The target is Protein PBDC1 homolog from Didymosphaeriaceae.

Target sequence: MSLGTQGAIPEGAQDNNPDVEAQWAVQAGKHMETYWNILEKVKGSNLRLTKIDDDIYAHFKKEFPEINVGGKLDQDAMKSKEGKERWRKFIGEYENKIDDYNFGTMLRDSPKAEYGPDTTIMSVRMQFYAVEIARNREGHNDWIYEKAHGN

Starting binder sequence: SRYRNILVIEYGGEVAIFLLDEDIDPDDVKRSLRRLVRRGASVAEIVEALRDNGVDIDQDFDSFEALAEYGKEQVKDDDVQAYVVFHPSLQ

Modelled complex:
Amino acid sequence: MSLGTQGAIPEGAQDNNPDVEAQWAVQAGKHMETYWNILEKVKGSNLRLTKIDDDIYAHFKKEFPEINVGGKLDQDAMKSKEGKERWRKFIGEYENKIDDYNFGTMLRDSPKAEYGPDTTIMSVRMQFYAVEIARNREGHNDWIYEKAHGN
Amino acid sequence: SRYRNILVIEYGGEVAIFLLDEDIDPDDVKRSLRRLVRRGASVAEIVEALRDNGVDIDQDFDSFEALAEYGKEQVKDDDVQAYVVFHPSLQ
């Protein structure tokens, strides 16, 4: 997913500053590492990610009924002109509702994978919330907890 | 459904998770801990701040790793639902 690098460039940085891009990537990686640690300590089906998870889940299912969060994400669809516009509109709804709505993070391309070089998508926090709330609620992340606690 | 918030602290490369009481505002706890973590507060100062914010801790710790293990032990069972509260040090 290419939208993550476009969504949350830190304010106050000078144009064309490679250090700003590196800082963004570091913050996204730290969010990813923390989230993975949380999934190892709290079963995903018991986990809420925002105060409005119910609203985000309903909105996601309404706007993206074709997305199967139990399987591999269709990156070509997400990267298409139409897909980028659909996600832009979805994300924009949360500008005044979720403080970190457009921050960077990383999203696994499948709930069955761990984070890795071939399974990790740069994404925007609202894309992460939409997908991971659904993955958690529908039980697709519970294996991570089970593996950490005795397989 | 009922949910209890969890507080997530990243400190010294270790991540600790604590269960908050229902009447505790996670944002107040985050603000208190952010200041302490940024200035390099001791584990004892962090524990005291957690207690002052209603986290149930009944012992002292020599390291953040020991505190993290204690917190992990307190977050048990499927009957507890929690909000994720990321620690400010993730920024």
């Amino acid at each position: 997913m290419s939208l993550g690098t476009q969504g949350a460039i830190p304010e106050g940085a000078q144009d064309n500053n490679p250090d700003v891009e590196a800082q963004w990537a570091v913050q996204a990686g730290k969010h990813m590492e923390t989230y993975w640690n949380i999934l190892e300590k709290v079963k995903g089906s018991n986990l809420r990610l925002t105060k409005i998870d119910d609203d985000i889940y309903a909105h996601f299912k309404k706007e993206f009924p074709e997305i199967n969060v139990g399987g591999k994400l269709d990156q070509d669809a997400m990267k298409s002109k139409e897909g980028k516009e659909r996600w832009r509109k979805f994300i924009g709804e949360y500008e005044n509702k979720i403080d970190d709505y457009n921050f960077g993070t990383m999203l696994r391309d499948s709930p069955k994978a761990e984070y890795g070089p071939d399974t990790t998508i740069m994404s925007v926090r609202m894309q992460f919330y939409a997908v991971e709330i659904a993955r958690n609620r529908e039980g697709h992340n519970d294996w991570i907890y089970e593996k950490a606690h005795g397989n | 459904s009922r949910y209890r918030n969890i507080l997530v602290i990243e400190y010294g490369g270790e991540v600790a998770i604590f269960l908050l009481d229902e009447d505790i505002d996670p944002d107040d706890v985050k603000r208190s801990l952010r200041r302490l973590v940024r200035r390099g507060a001791s584990v004892a100062e962090i524990v005291e701040a957690l207690r002052d914010n209603g986290v149930d801790i009944d012992q002292d710790f020599d390291s953040f790793e020991a505190l993290a293990e204690y917190g992990k032990e307190q977050v048990k069972d499927d009957d507890v639902q929690a909000y994720v509260v990321f620690h400010p040090s993730l920024q």

All structures and effects described here come from computational prediction and may not reflect real binding.

## Variant 1: S32E

S32E is predicted to stabilize the complex, and this variant replaces the starting design as the reference. Position 32, in the binder's first helix, makes no steady target contact as either serine or glutamate, so the effect appears indirect. The pose shifts: binder Asp25 and Asp27 form salt bridges with target Lys51, and binder Val15 moves from target Asn37 to Thr34. Binder Val8 loses target Ile38, and binder Ile17 loses target Lys41. The new charge pairing may outweigh the lost packing.

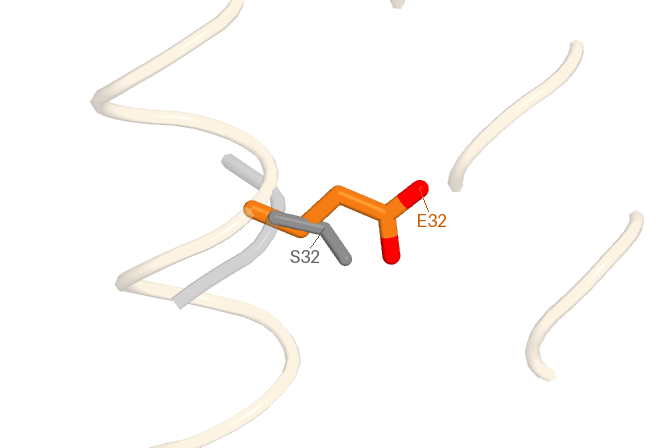
S32E, with the old binder laid onto the new pose: the old side chain is gray and the new one orange, while target residues, blue in close-ups, are too distant to appear. These views use one predicted model apiece and draw its polar contacts as dashes; a bond that most other predictions lack is treated as absent in the text.

## Variant 2: I6L, V8F, Q81S

With I6L, V8F and Q81S, predicted binding strongly favors the reference. There, Ile6 and Val8 in the binder's first strand rest against target Ile38 and Thr34, respectively, while binder loop residue Gln81 grazes target Asn46. The variant has no reliable placement on the target. Altered branching at 6 or a bulky ring at 8 could spoil the fit against the target helix, but the changes cannot be judged separately.

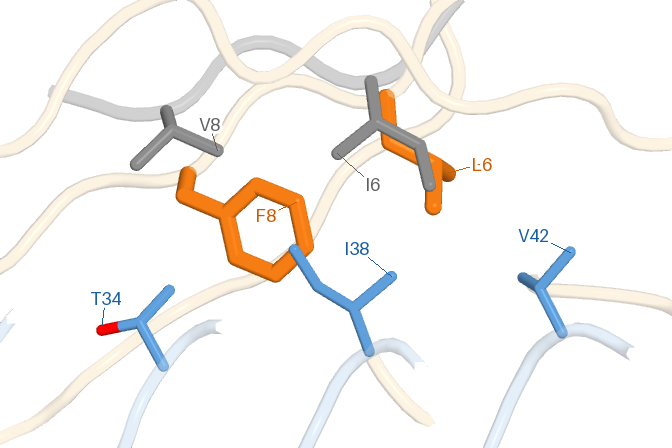
V8F and I6L beside target Thr34, Ile38 and Val42.

## Variant 3: K30E, V75M

K30E and V75M together are expected to lower affinity. In the reference, Lys30 in the binder's first helix pairs with target Asp99, and Val75 in its third helix lies against target Lys41. The variant cannot be positioned with confidence. Reversing the charge would put an acid opposite an acid, a plausible penalty, although the methionine may also contribute.

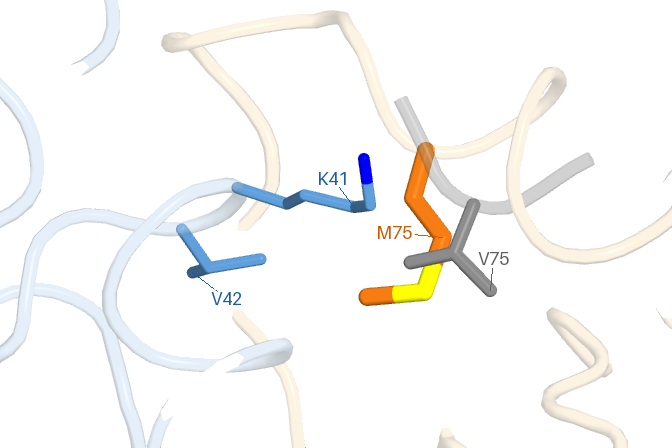
V75M near target Lys41 and Val42.

## Variant 4: V75T

Predicted affinity after V75T is reduced, and the binding arrangement becomes uncertain. Threonine is close to valine in shape but replaces a methyl group with a hydroxyl. Since binder Val75 contacts target Lys41, the loss suggests that this spot prefers a nonpolar partner for the lysine's hydrocarbon stem.

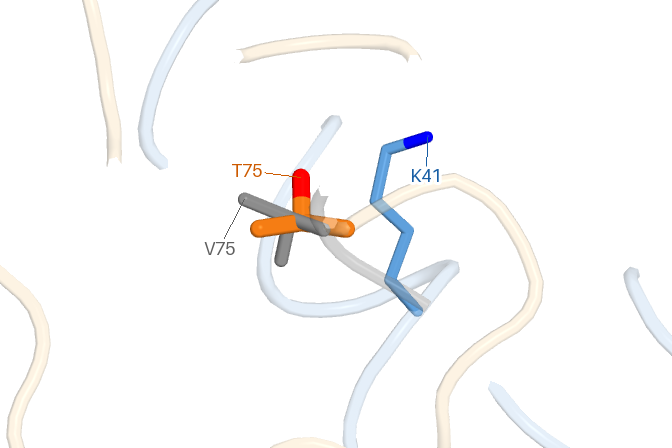
V75T laid onto the reference pose, with target Lys41.

## Variant 5: E10F, D78E

The modelled effect of E10F and D78E on binding is detrimental. Glu10, in the binder's first strand, only brushes target His31, whereas phenylalanine settles against both His31 and Lys30 of the target as the pose shifts. Binder loop position 78 has no steady contact before or after. The added packing does not explain the decline, and neither change can be singled out.

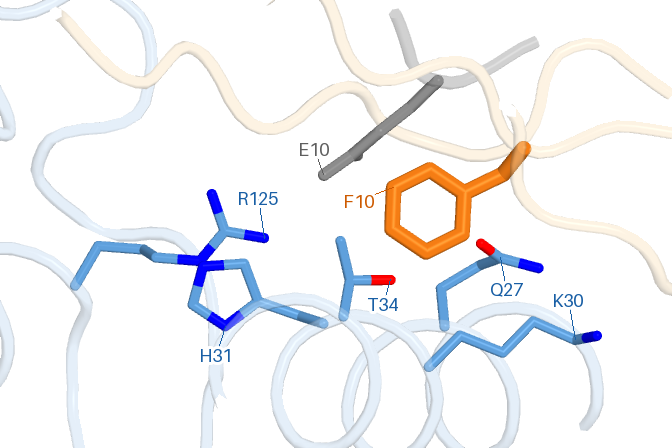
E10F among target Gln27, Lys30, His31, Thr34 and Arg125.

## Variant 6: E14Q

In the E14Q variant, the binder's predicted hold on the target is essentially unchanged, and the change is not kept. Neither glutamate nor glutamine at this position in the binder's second strand engages the target consistently. Removing the charge probably costs little because it has no partner in this pose.

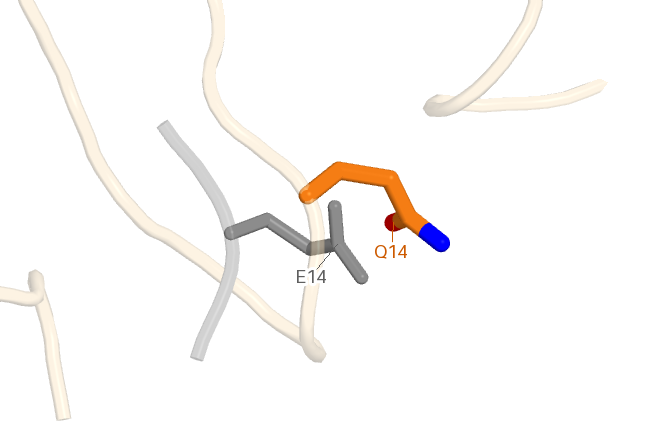
E14Q, with no target residue close enough to be drawn.

## Variant 7: V8M, D25E

V8M and D25E are predicted to stabilize the complex, and both pass into the new reference. Binder Met8 keeps valine's contact with target Thr34 and extends to His31. Binder Glu25, in a loop, preserves the salt bridge to target Lys51. The pose shifts, bringing binder Glu14 into a salt bridge with target Lys30, but also placing binder Glu10 near the like charge of target Asp100. Broader packing and the new ion pair may account for the gain, which belongs to the changes jointly.

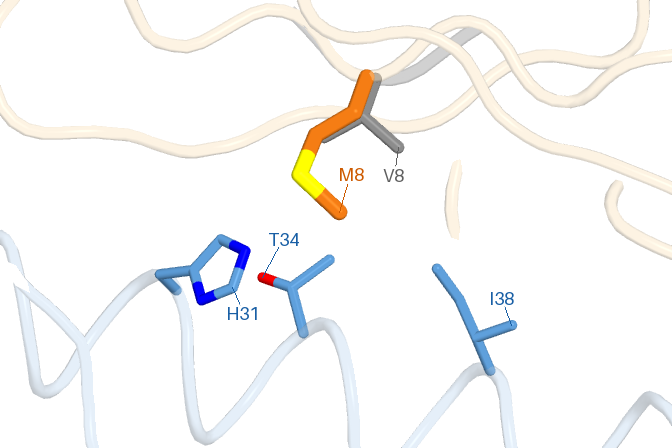
V8M against target His31, Thr34 and Ile38.

## Variant 8: E14A, V75M, K76E

Against E14A, V75M and K76E, the reference has a large advantage in predicted binding. Alanine removes the acid that pairs binder position 14 with target Lys30, and methionine lengthens the side chain facing target Lys41. Binder Lys76, in the third helix, has no lasting target contact in the reference. No dependable pose emerges, and this combination cannot show which change is responsible.

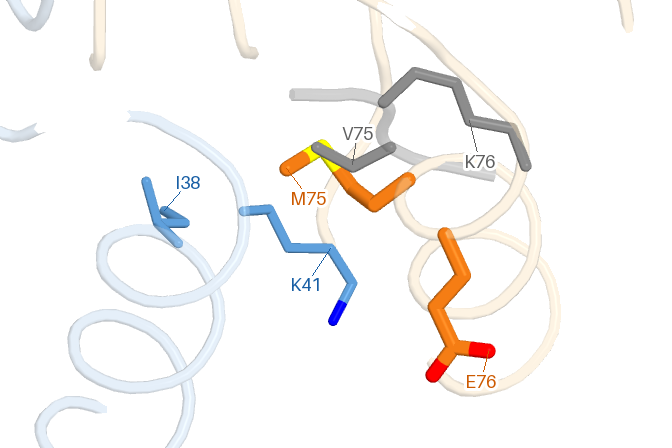
V75M and K76E near target Ile38 and Lys41.

## Variant 9: Y3W, N5W, H87Y

Y3W, N5W and H87Y are expected to lower affinity sharply. Binder loop position 3 remains without a steady contact. In the first strand, Trp5 lies against target Lys51, where asparagine only skimmed target Arg48. In the third strand, Tyr87 loses the contact that histidine makes with target Phe103.

Binder Ala82 gains a backbone hydrogen bond to target Arg48, and binder Glu10 moves away from target Asp100. Both ought to help, so the lost aromatic contact is a candidate cause, though it is not isolated.

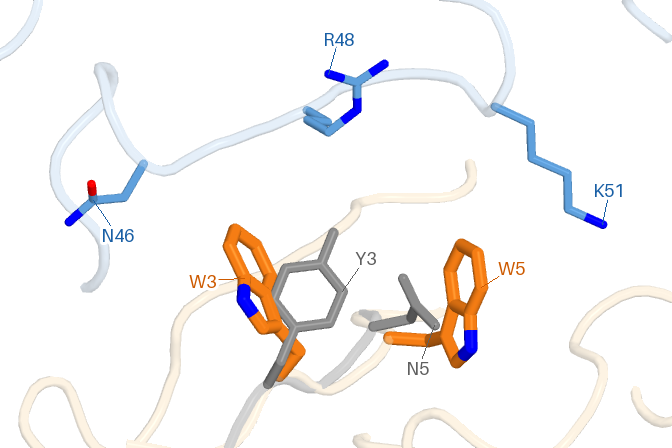
N5W and Y3W beside target Asn46, Arg48 and Lys51.

## Variant 10: V75M

Predicted affinity after V75M alone is greatly reduced. The contact of binder Val75 with target Lys41 gives way to a complex with no trustworthy pose. Methionine is still nonpolar, so its length or flexibility may fit poorly among the neighbors present in this reference. This change could be enough to explain the result of variant 8.

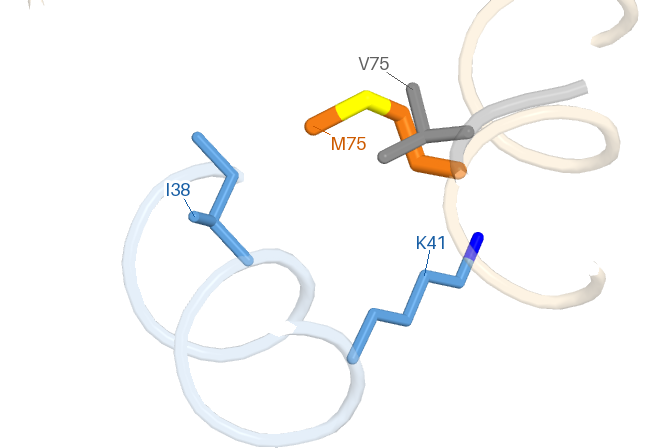
V75M laid onto the reference pose, with target Ile38 and Lys41.

## Variant 11: Y3Q, V15G, L90W

The computed effect of Y3Q, V15G and L90W is strongly detrimental, leaving the binder's placement unresolved. In the reference, binder Tyr3 has no stable partner, Val15 in the second strand sits against target Lys30 and Thr34, and loop residue Leu90 meets target Phe103. Glycine removes packing and can loosen a strand, while tryptophan may crowd the phenylalanine. Either could contribute.

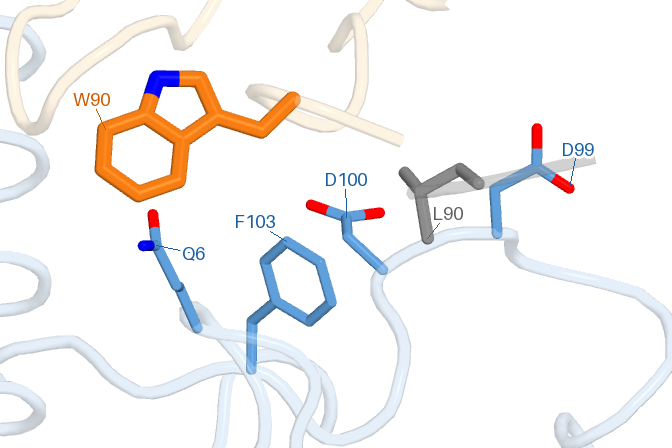
L90W laid onto the reference pose, with target Gln6, Asp99, Asp100 and Phe103.

## Variant 12: Y83Q, H87E

With Y83Q and H87E, the binder's predicted hold is much weaker. Tyr83, in the binder's third strand, forms a backbone hydrogen bond with target Arg48 and leans on Leu49. Glutamine instead contacts target Lys51, and the backbone pairing with Arg48 passes to binder Ala82, suggesting that the strand slips. Binder Glu87 loses histidine's contact with target Phe103, and binder Glu10 leaves target Asp100. The resemblance to variant 9 points toward His87, but again other changes accompany its replacement.

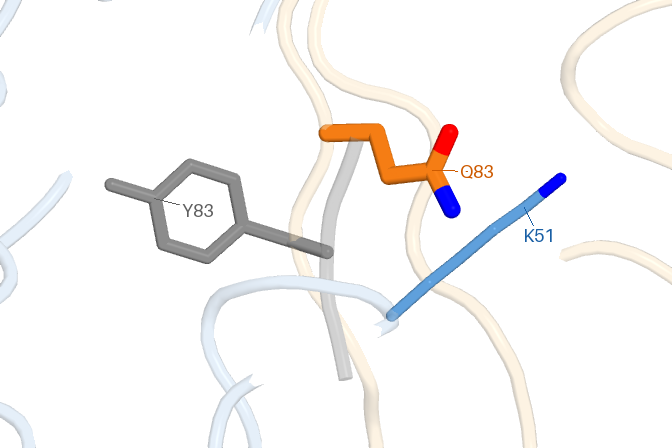
Y83Q near target Lys51, with the old binder laid onto the new pose.

## Variant 13: Y3F, E25F, S89T

Y3F, E25F and S89T are predicted to destabilize the complex severely, and no convincing pose remains. In the reference, binder Tyr3 lacks a steady contact, and Ser89, at the end of the third strand, only grazes target Phe103. The clearest chemical loss is at binder position 25, where phenylalanine cannot form a salt bridge with target Lys51, although its share of the effect is unknown.

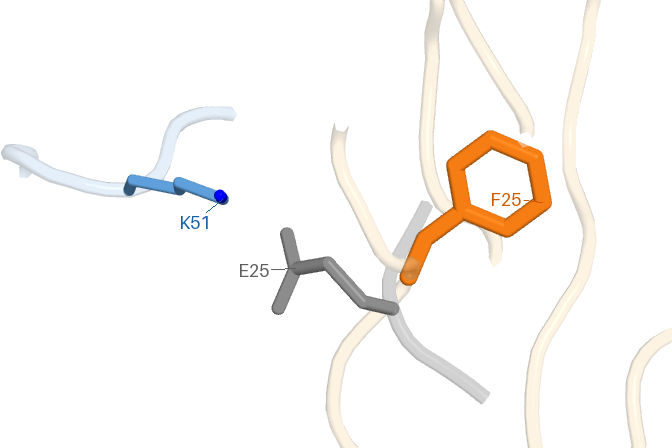
E25F laid onto the reference pose, with target Lys51.

## Variant 14: E14A

For E14A alone, predicted binding favors the reference by a wide margin. Alanine can neither reach target Lys30 nor complement its charge, and the binder's position becomes uncertain. The contrast with the neutral E14Q suggests that the acid matters once the pose gives it a partner. However, alanine also removes more of the side chain than glutamine does, so charge may not be the whole explanation.

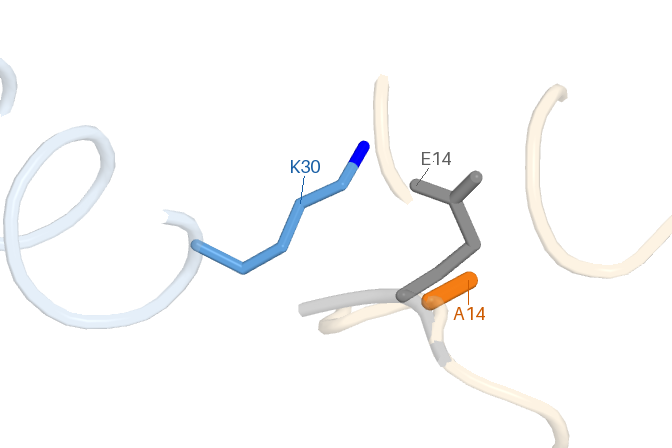
E14A laid onto the reference pose, with target Lys30.

## Variant 15: E14W, L90Q

E14W and L90Q are expected to lower affinity greatly. Tryptophan eliminates the binder's salt bridge to target Lys30, while glutamine puts a polar amide where binder Leu90 touches target Phe103. The variant finds no reliable pose. As with E14A, losing the acid may suffice, so the cost of L90Q remains open.

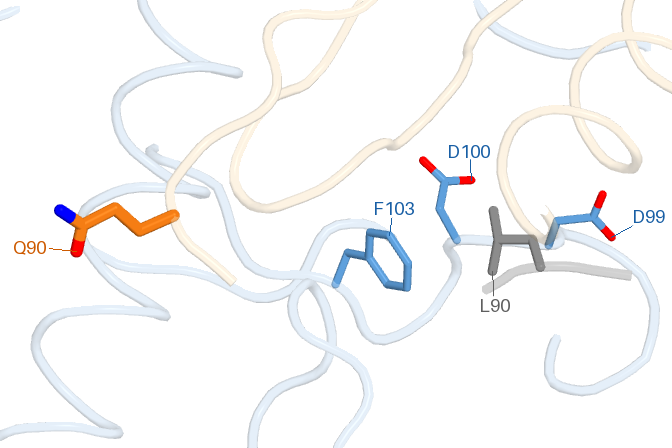
L90Q laid onto the reference pose, with target Asp99, Asp100 and Phe103.

## Variant 16: I6M, V75M, P88G

Predicted affinity after I6M, V75M and P88G is greatly improved, and all three enter the new reference. Binder Met6 retains the contact with target Ile38, while Met75 spreads across target Asn37, Ile38 and Lys41, where valine reaches only Lys41. Position 88, in the binder's third strand, has no steady contact as proline or glycine.

The pose shifts. Binder Tyr3 now lies against target Asn46 and Arg48, and binder Lys72 trades a backbone hydrogen bond to target Lys41 for a hydrogen bond to Thr34. Binder Met8 loses its packing on target Thr34, and binder Glu25 its salt bridge to target Lys51.

Because V75M alone is strongly unfavorable, the gain requires at least one of its companions. A flexible Met6 may make room around target Ile38, or removing the proline may let the strand adjust.

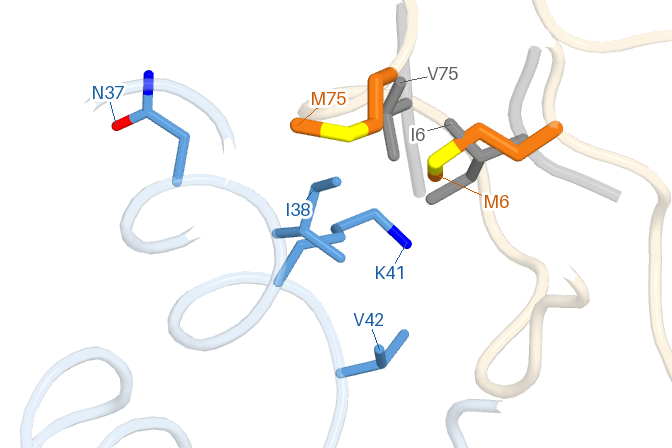
V75M and I6M against target Asn37, Ile38, Lys41 and Val42.

## Variant 17: V15W

The predicted effect of V15W on binding is strongly detrimental. Tryptophan keeps valine's contacts with target Lys30 and Thr34 and adds His31, but the pose moves. Binder Met8 regains target Thr34 and binder Glu25 regains target Lys51, while binder Tyr3 loses target Asn46, and binder Glu10 leaves target Phe103 and Asp100. The large ring probably displaces the binder from a better overall fit.

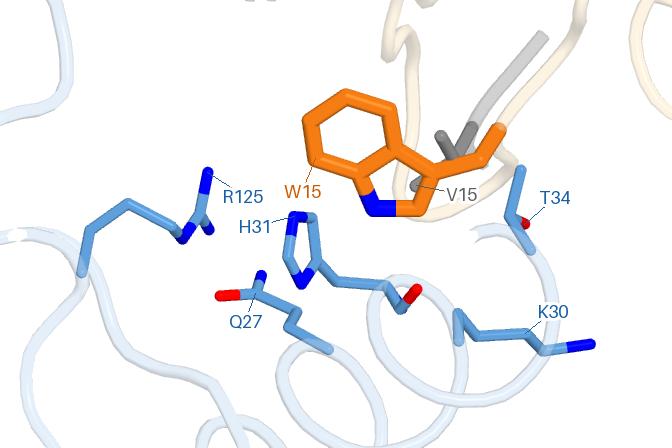
V15W among target Gln27, Lys30, His31, Thr34 and Arg125.

## Variant 18: M8V, D78Y, V84D

With M8V, D78Y and V84D, the binder's predicted hold is far weaker, and it adopts a different pose. Binder Val8 rests on target Ile38, where methionine lightly touches His31, Thr34 and Ile38. Binder Tyr78 loses aspartate's backbone hydrogen bond to target Lys41 and only brushes Asn46. Binder Asp84 loses valine's packing on target Arg48 and forms no salt bridge in exchange. Aspartate is poorly suited to strands and may disturb this one, but the combination prevents a firm assignment.

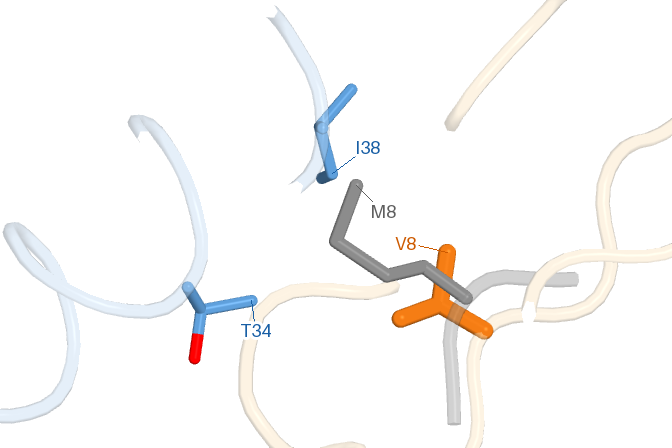
M8V beside target Thr34 and Ile38, with the old binder laid onto the new pose.

## What the target favors

The best design is variant 16, carrying I6M, V8M, D25E, S32E, V75M and P88G. Its interface is modelled with confidence, and its predicted binding is far better than that of the starting design.

Final binder sequence: SRYRNMLMIEYGGEVAIFLLDEDIEPDDVKRELRRLVRRGASVAEIVEALRDNGVDIDQDFDSFEALAEYGKEQMKDDDVQAYVVFHGSLQ

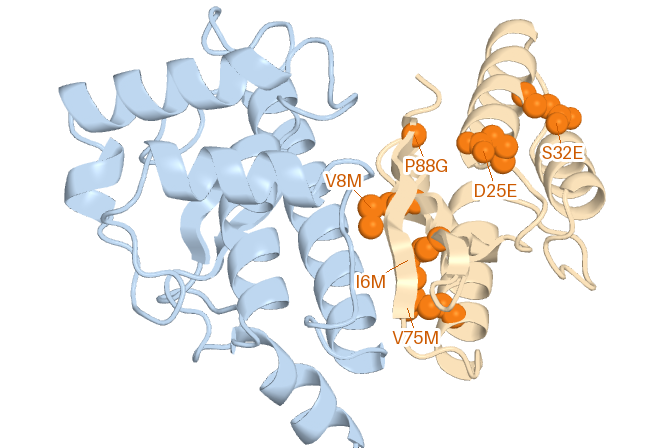
The final complex, with the target pale blue, the binder pale orange and the side chains that differ from the start as orange spheres.

The predictions favor nonpolar side chains of moderate size along the target helix from Lys30 to Lys41. Binder Val15 and Ile17 meet target Thr34, and binder Met6 and Met75 share target Ile38. Methionine at 75 is favorable only in the company of I6M and P88G, and threonine at 75 and tryptophan at 15 are both disfavored.

The binder's third strand pairs with a target loop, through backbone hydrogen bonds from Tyr83 and Val85 to the target's Asn46–Arg48 segment. Binder Val84 lies against target Arg48, and binder His87 against target Asp100 and Phe103. The predictions support keeping these strand-compatible and aromatic side chains, although the evidence at 83, 84 and 87 comes from combined changes.

Complementary charges complete the interface. The best-supported pair is binder Glu14 with target Lys30. Binder Glu10, Asp27 and Arg34 also pair with target Arg125, Lys51 and Asp99, respectively, though none is tested alone. Overall, the predictions favor preserving these pairs and the strand alignment, and avoiding large rings that add local contact while displacing the rest of the binder.